Target, a bacterial integron gene cassette protein: MKLKAIVSVAALTFGLGSVAYAADYFPPERINCKLTQAGKLSCEGFNHQYLIEDVSSANLTRKDEIFYFVSGAAFFTPNMSESTVYFTYKNADLKIVKIKSAATTIRPDFTTGSWQRIQDDLFICNAGYMHCPITNLPGTHG

Starting design, a 63-residue minibinder: GKSYYYFVDVYEVGDDEYIIIQLIEKENGEASVKSVFRIPKDNLDLFKRILAFVKKLVKYLNQ

The predicted pose of the binder on its target:
């Protein structure tokens, strides 16, 4: 009995310490995007383990175009256990593309980031890319 | 030039809603939320109408 309790306490303490070192990932300031021959959005400039293409609001070409960070938006499920994080980018012609979190366990880092709650399930990050980190990244269970 | 640039963004959240967010980007690079519309996915006509209106308005405001 007493030995099991001691081990349990040590395991909990170690587990909490591991959570304190969860890695952050910052959306890039710039990405490059184009339409593929299949008409799908294809972007470069970020880690596709963490972020993937979402949609374009504009008619893009198959030529690479540079897009600059505008803002982040995070939507949570009602129990706050899962989220989808989107990052919006614009080009010089004000055309819009989005990238999004690759897994629903990815979420805003509310400790280091400037994510503002604007609705029960919606957070916005609008102070620049360096203020919009995400965390709980795949493959980084530290 | 212009002091503000308006953007419209569309999100699908789960199986239930489309969300339309209208953003304003200020001269200093800060973006702020101007409006948020939540439209049930079972009302596709309403979604299309609101989205078309917001896109038209954004185009006009950015002239």
């Amino acid at each position: 009995m007493k030995l099991k309790a001691i081990v349990s306490v040590a395991a909990l303490t170690f587990g909490l310490g591991s959570v304190a070192y969860a890695a952050d990932y910052f959306p890039p300031e710039r990405i490059n995007c184009k339409l593929t021959q299949a008409g799908k959005l294809s972007c470069e400039g970020f880690n596709h383990q963490y972020l993937i293409e979402d949609v374009s609001s504009a008619n893009l070409t198959r030529k690479d175009e540079i897009f600059y960070f505008v803002s982040g938006a995070a939507f949570f499920t009602p129990n706050m256990s899962e989220s989808t994080v989107y990052f919006t980018y614009k080009n010089a012609d004000l055309k819009i593309v989005k990238i999004k979190s690759a897994a629903t366990t990815i979420r805003p880092d509310f400790t280091t980031g400037s994510w503002q709650r604007i609705q029960d399930d919606l957070f916005i990050c609008n102070a620049g890319y360096m203020h919009c980190p995400i965390t709980n990244l795949p493959g980084t269970h530290g | 030039g212009k002091s503000y640039y308006y953007f419209v963004d569309v999100y699908e959240v789960g199986d239930d809603e489309y969300i339309i967010i209208q953003l304003i980007e200020k001269e200093n690079g800060e973006a702020s939320v101007k409006s948020v519309f939540r439209i049930p996915k079972d009302n596709l006509d309403l979604f299309k109408r609101i989205l078309a209106f917001v896109k038209k308005l954004v185009k006009y405001l950015n002239q």

The site lies mainly on the target's β-strands. It mixes hydrophobic side chains (A73, F75, Y86, I118, I124) with polar and charged ones (T88, K90, K98, Q119, D121, N126), and the binder meets it with three strands of its own. All structures and outcomes here are computed, and none comes from an assay. Each mutant is built on and compared with the template, the best design so far.

## Mutant 1: R38M

In the R38M mutant, predicted recognition of the target is poorer. On the binder's third strand, R38 hydrogen-bonds to target Q119 and forms a salt bridge with D121. Methionine is long but uncharged, so it probably replaces neither, and no reliable pose emerges.

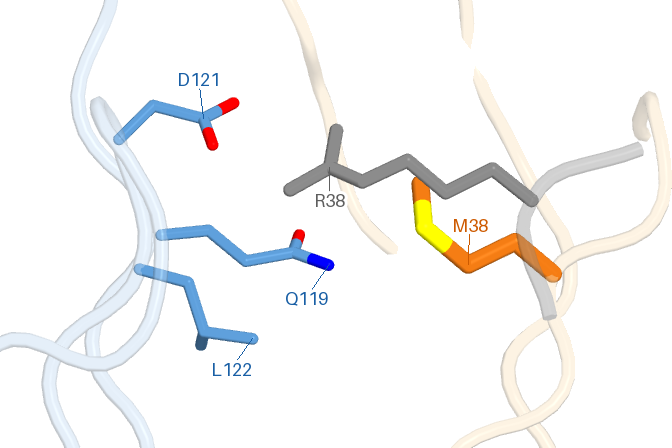
R38M overlaid on the template's pose near Q119, D121 and L122, with the old side chain gray, the new one orange and target residues blue. These views use one predicted model apiece and draw its polar contacts as dashes; some don't hold up in repeat predictions, and the text doesn't count them.

## Mutant 2: Y11H

Bearing Y11H, the binder is predicted to bind less strongly. Y11, on the first strand, rests against target A73, F75, Y86 and K98. The mutant has no dependable pose, perhaps because histidine is too small and polar for this largely hydrophobic patch.

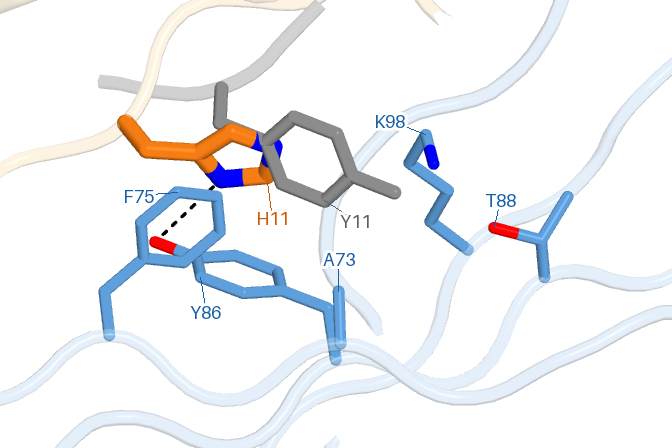
Y11H beside target A73, F75, Y86 and K98.

## Mutant 3: Y11F

With Y11F, the binder's computed affinity rises. Phenylalanine keeps the same target neighbors, suggesting that the ring does the work and the hydroxyl is unhelpful here. F11 joins the template.

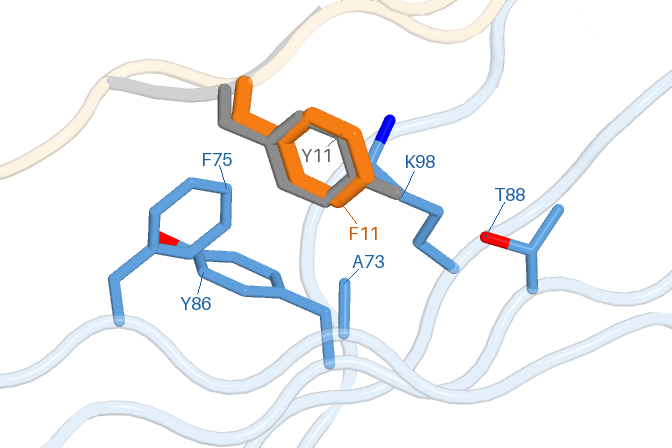
Y11F among target A73, F75, Y86 and K98.

## Mutant 4: V13P and V33A

The V13P/V33A mutant's modelled affinity is higher than the template's. Loop residue P13 touches target F75, as valine did. On the third strand, A33 gives up valine's contacts with target I118 and I124, and its backbone hydrogen-bonds to Q116.

The pose shifts: binder Y5 and F7 leave target L94, F7 trades I96 for V70 and T88, and binder Q22 reaches I124. Both swaps are kept, and their effects cannot be separated.

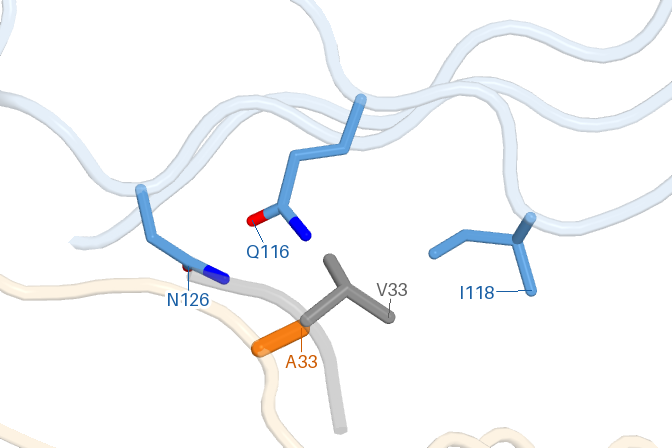
V33A near target Q116, I118 and N126, with the old binder overlaid on the new pose.

## Mutant 5: F11L and Q22G

If the binder takes F11L and Q22G, its complex is expected to form far less readily. No credible pose is found. Leucine removes the ring beside target F75 and Y86, while glycine removes a second-strand side chain that touches target I124 and hydrogen-bonds to N126. Either loss could be responsible.

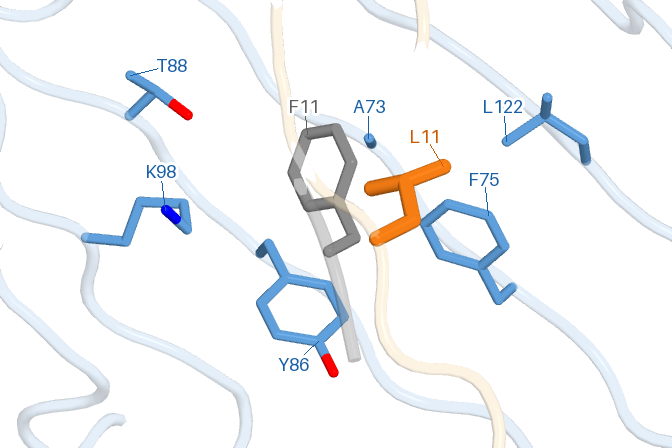
F11L overlaid on the template's pose near target A73, F75, Y86 and K98.

## Mutant 6: A33L and R38K

The binder with A33L and R38K should, by prediction, bind far less avidly than the template. Its placement is uncertain. Leucine may crowd the backbone bond to target Q116. Lysine keeps the charge but lacks arginine's flat guanidinium group, which may be needed to engage target F75, Q119 and D121 together.

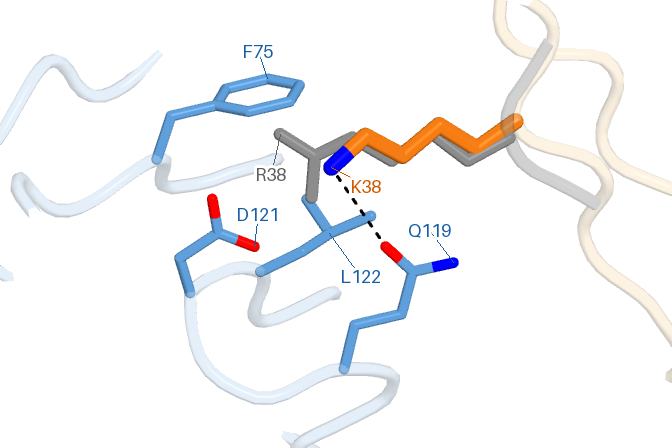
R38K beside target F75, Q119 and D121.

## Mutant 7: F7Y and A33T

In the F7Y/A33T mutant, computed recognition is much poorer. On the first strand, Y7 stays against target V70, loses T88 and hydrogen-bonds to S71. T33 retains the backbone bond to target Q116, touches I118 and hydrogen-bonds to N126. Binder V36 loses target I124, but the contacts do not clearly explain so large a drop.

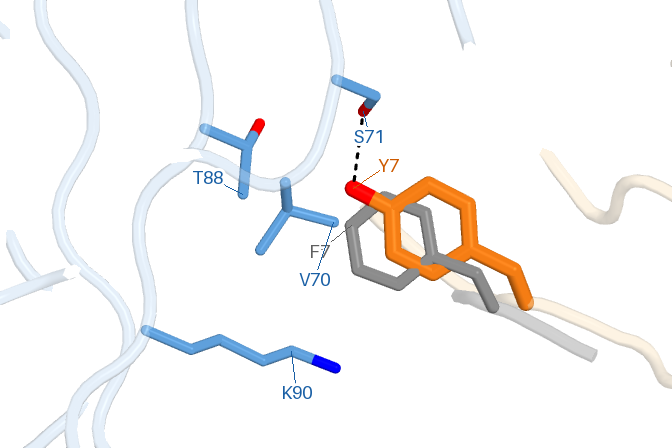
F7Y near target V70, S71 and T88.

## Mutant 8: F7E

Bearing F7E, the binder is predicted to bind more strongly. Glutamate exchanges the ring's contacts with target V70 and T88 for a salt bridge to K90. Beside that lysine, a complementary charge seems worth more than hydrophobic bulk. E7 is carried forward.

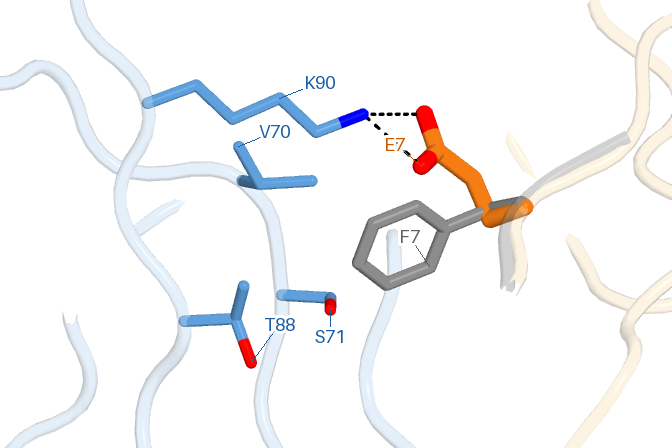
F7E near target V70, T88 and K90.

## Mutant 9: G14F and I20V

With G14F and I20V, modelled affinity falls sharply, and the pose is unresolved. In the template, loop residue G14 has no consistent target contact, while I20, on the second strand, leans on target F75. Valine might fall short of that ring, or phenylalanine might strain the loop.

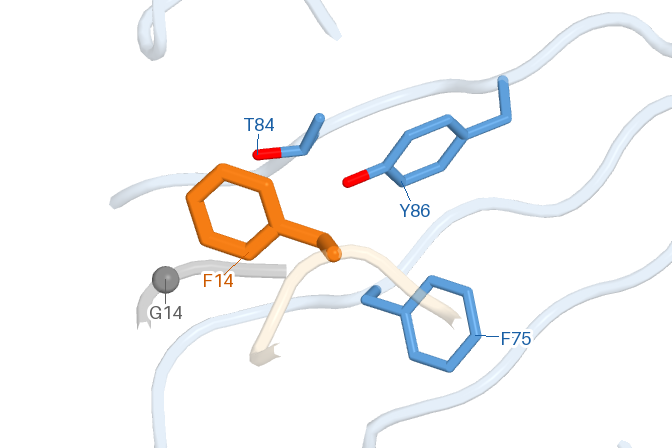
G14F overlaid on the template's pose near target F75, T84 and Y86.

## Mutant 10: D9N and Y18V

The D9N/Y18V mutant's predicted affinity is higher than the template's. On the first strand, N9 keeps the hydrogen bond to target T88 but loses aspartate's contact and salt bridge with K98. On the second, V18 sits against target F75, which tyrosine only grazed. Better packing may outweigh the lost charge pair, though neither swap is tried alone. Both enter the template.

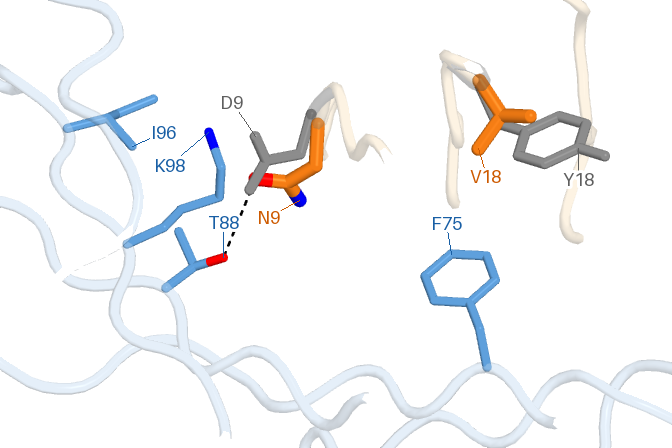
D9N and Y18V with target F75, T88 and K98.

## Mutant 11: P13F and R38L

If the binder takes P13F and R38L, its complex is expected to form much less readily. No trustworthy pose remains. Phenylalanine replaces a compact, rigid residue against target F75, and leucine cannot make arginine's polar bonds to target Q119 and D121. Both may contribute.

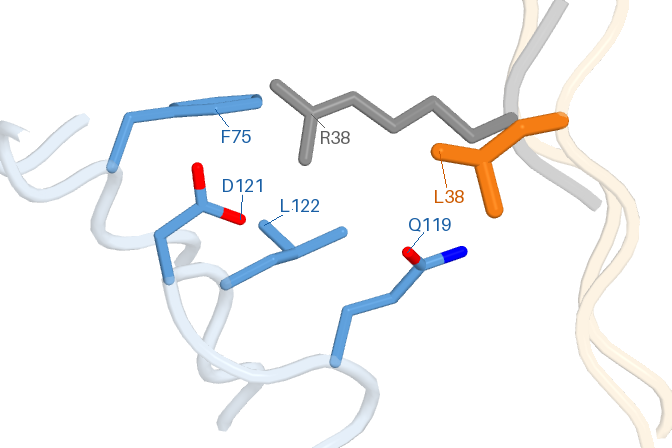
R38L near target F75, Q119 and D121.

## Mutant 12: G14F

The binder with G14F is predicted to bind more avidly than the template. Where glycine offered no side chain, the ring lies against target F76, T77, E82 and S83, extending the interface. F14 is kept. This casts suspicion on I20V in mutant 9, although the template has since changed at positions 9 and 18.

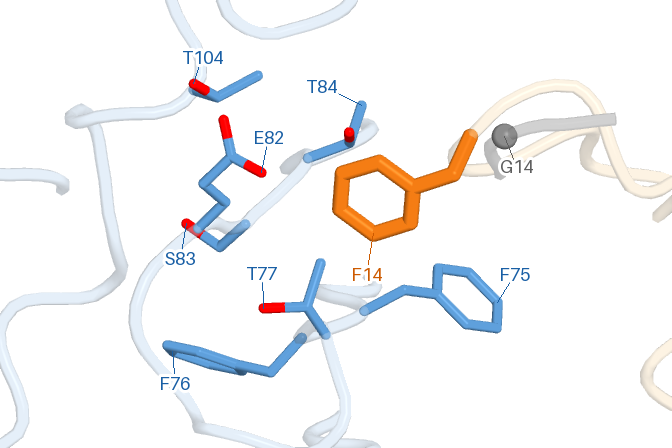
G14F beside target F76, T77, E82 and S83.

## Mutant 13: F14I and A33I

In the F14I/A33I mutant, modelled recognition is far poorer. I14 holds none of the ring's contacts, and I33 touches target I124 instead of bonding to Q116. The binder shifts: its V18 and I20 leave target F75, and its Q22 leaves I124. New contacts from binder Y5, N9 and I19 to target K90, K98 and F75, respectively, apparently fail to compensate.

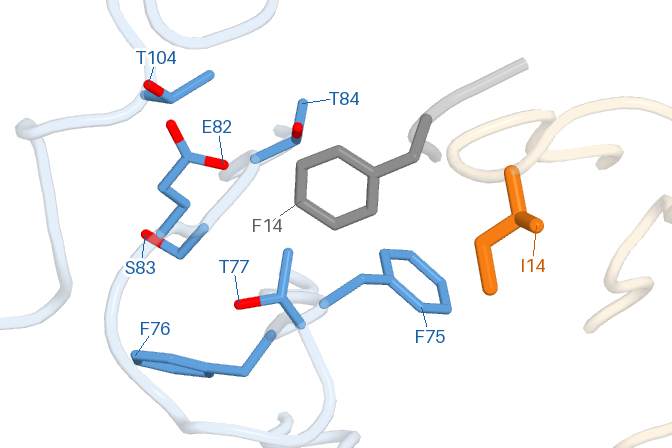
F14I near target F76, T77, E82 and S83.

## Mutant 14: F11V

Bearing F11V, the binder is predicted to bind much less strongly. Valine still touches target F75, Y86 and K98 but misses A73, and the backbone hydrogen bond from binder V10 to K98 disappears. A full-sized ring probably both fills the patch and seats the strand.

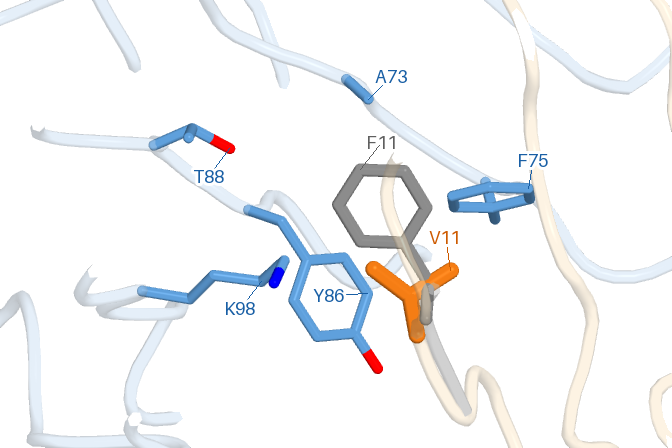
F11V among target A73, F75, Y86 and K98.

## Mutant 15: R38L

With R38L alone, computed affinity falls. Leucine meets target L122 but forfeits F75, the Q119 hydrogen bond and the D121 salt bridge. Binder F14 gains target F75 and binder I20 gains L122, yet this extra packing seems a poor substitute for arginine's interactions.

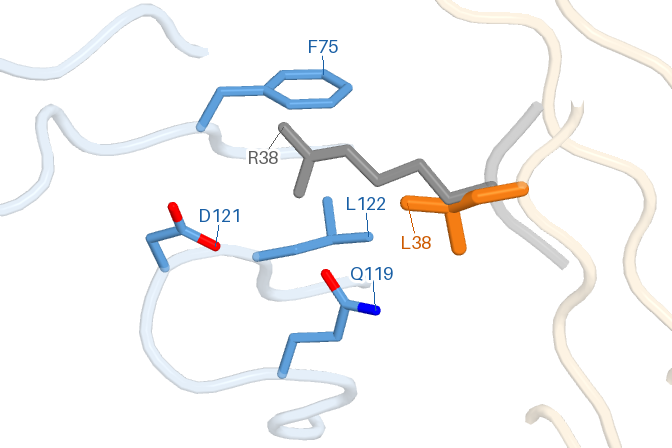
R38L near target F75, Q119, D121 and L122.

## Mutant 16: A33F

The A33F mutant's predicted affinity is far lower than the template's. The ring contacts target I118 and I124 but loses the backbone bond to Q116, and the pose moves. Binder F14, I19 and I21 now meet target F75, displacing V18 and I20, and F14 loses target E82. Bulk here likely pushes the third strand out of position.

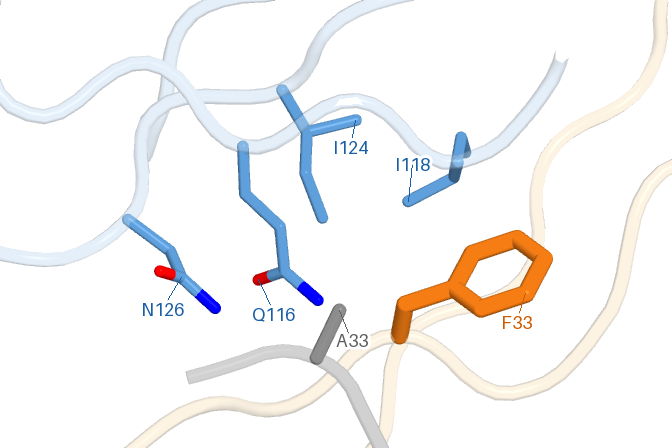
A33F near target Q116, I118 and I124.

## Final design

The best design is mutant 12: GKSYYYEVNVFEPFDDEVIIIQLIEKENGEASAKSVFRIPKDNLDLFKRILAFVKKLVKYLNQ

It carries F7E, D9N, Y11F, V13P, G14F, Y18V and V33A. It is predicted to bind far better than the start, with a confidently modelled interface.

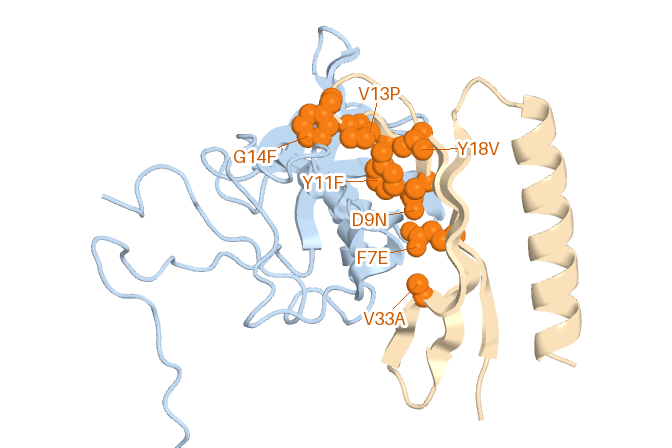
The whole final complex, with the target pale blue, the binder pale orange and side chains that differ from the start as orange spheres.

## What the target wants

The predictions favor a hydrophobic cluster around target F75, built from binder F11, P13, V18 and I20. Position 11 does best with phenylalanine, ahead of tyrosine, histidine and valine. A second phenylalanine at 14 extends the cluster toward target F76, T77, E82 and S83.

They also favor backbone hydrogen bonds from binder V10, E12 and A33 to target K98, Y86 and Q116, respectively. Position 33 seems best kept small: every mutant that enlarges the alanine fares much worse, though only phenylalanine is tried alone. Nearby, binder Q22 and V36 cover target I124, with Q22 also bonding to N126 and V36 touching I118.

Arginine is preferred at 38, facing target Q119 and D121, and glutamate beats phenylalanine at 7, although its K90 salt bridge is not among the final model's main contacts. The changes to avoid are a hydrophobic replacement for R38, a smaller residue at 11 and bulk at 33, even when they bring new contacts.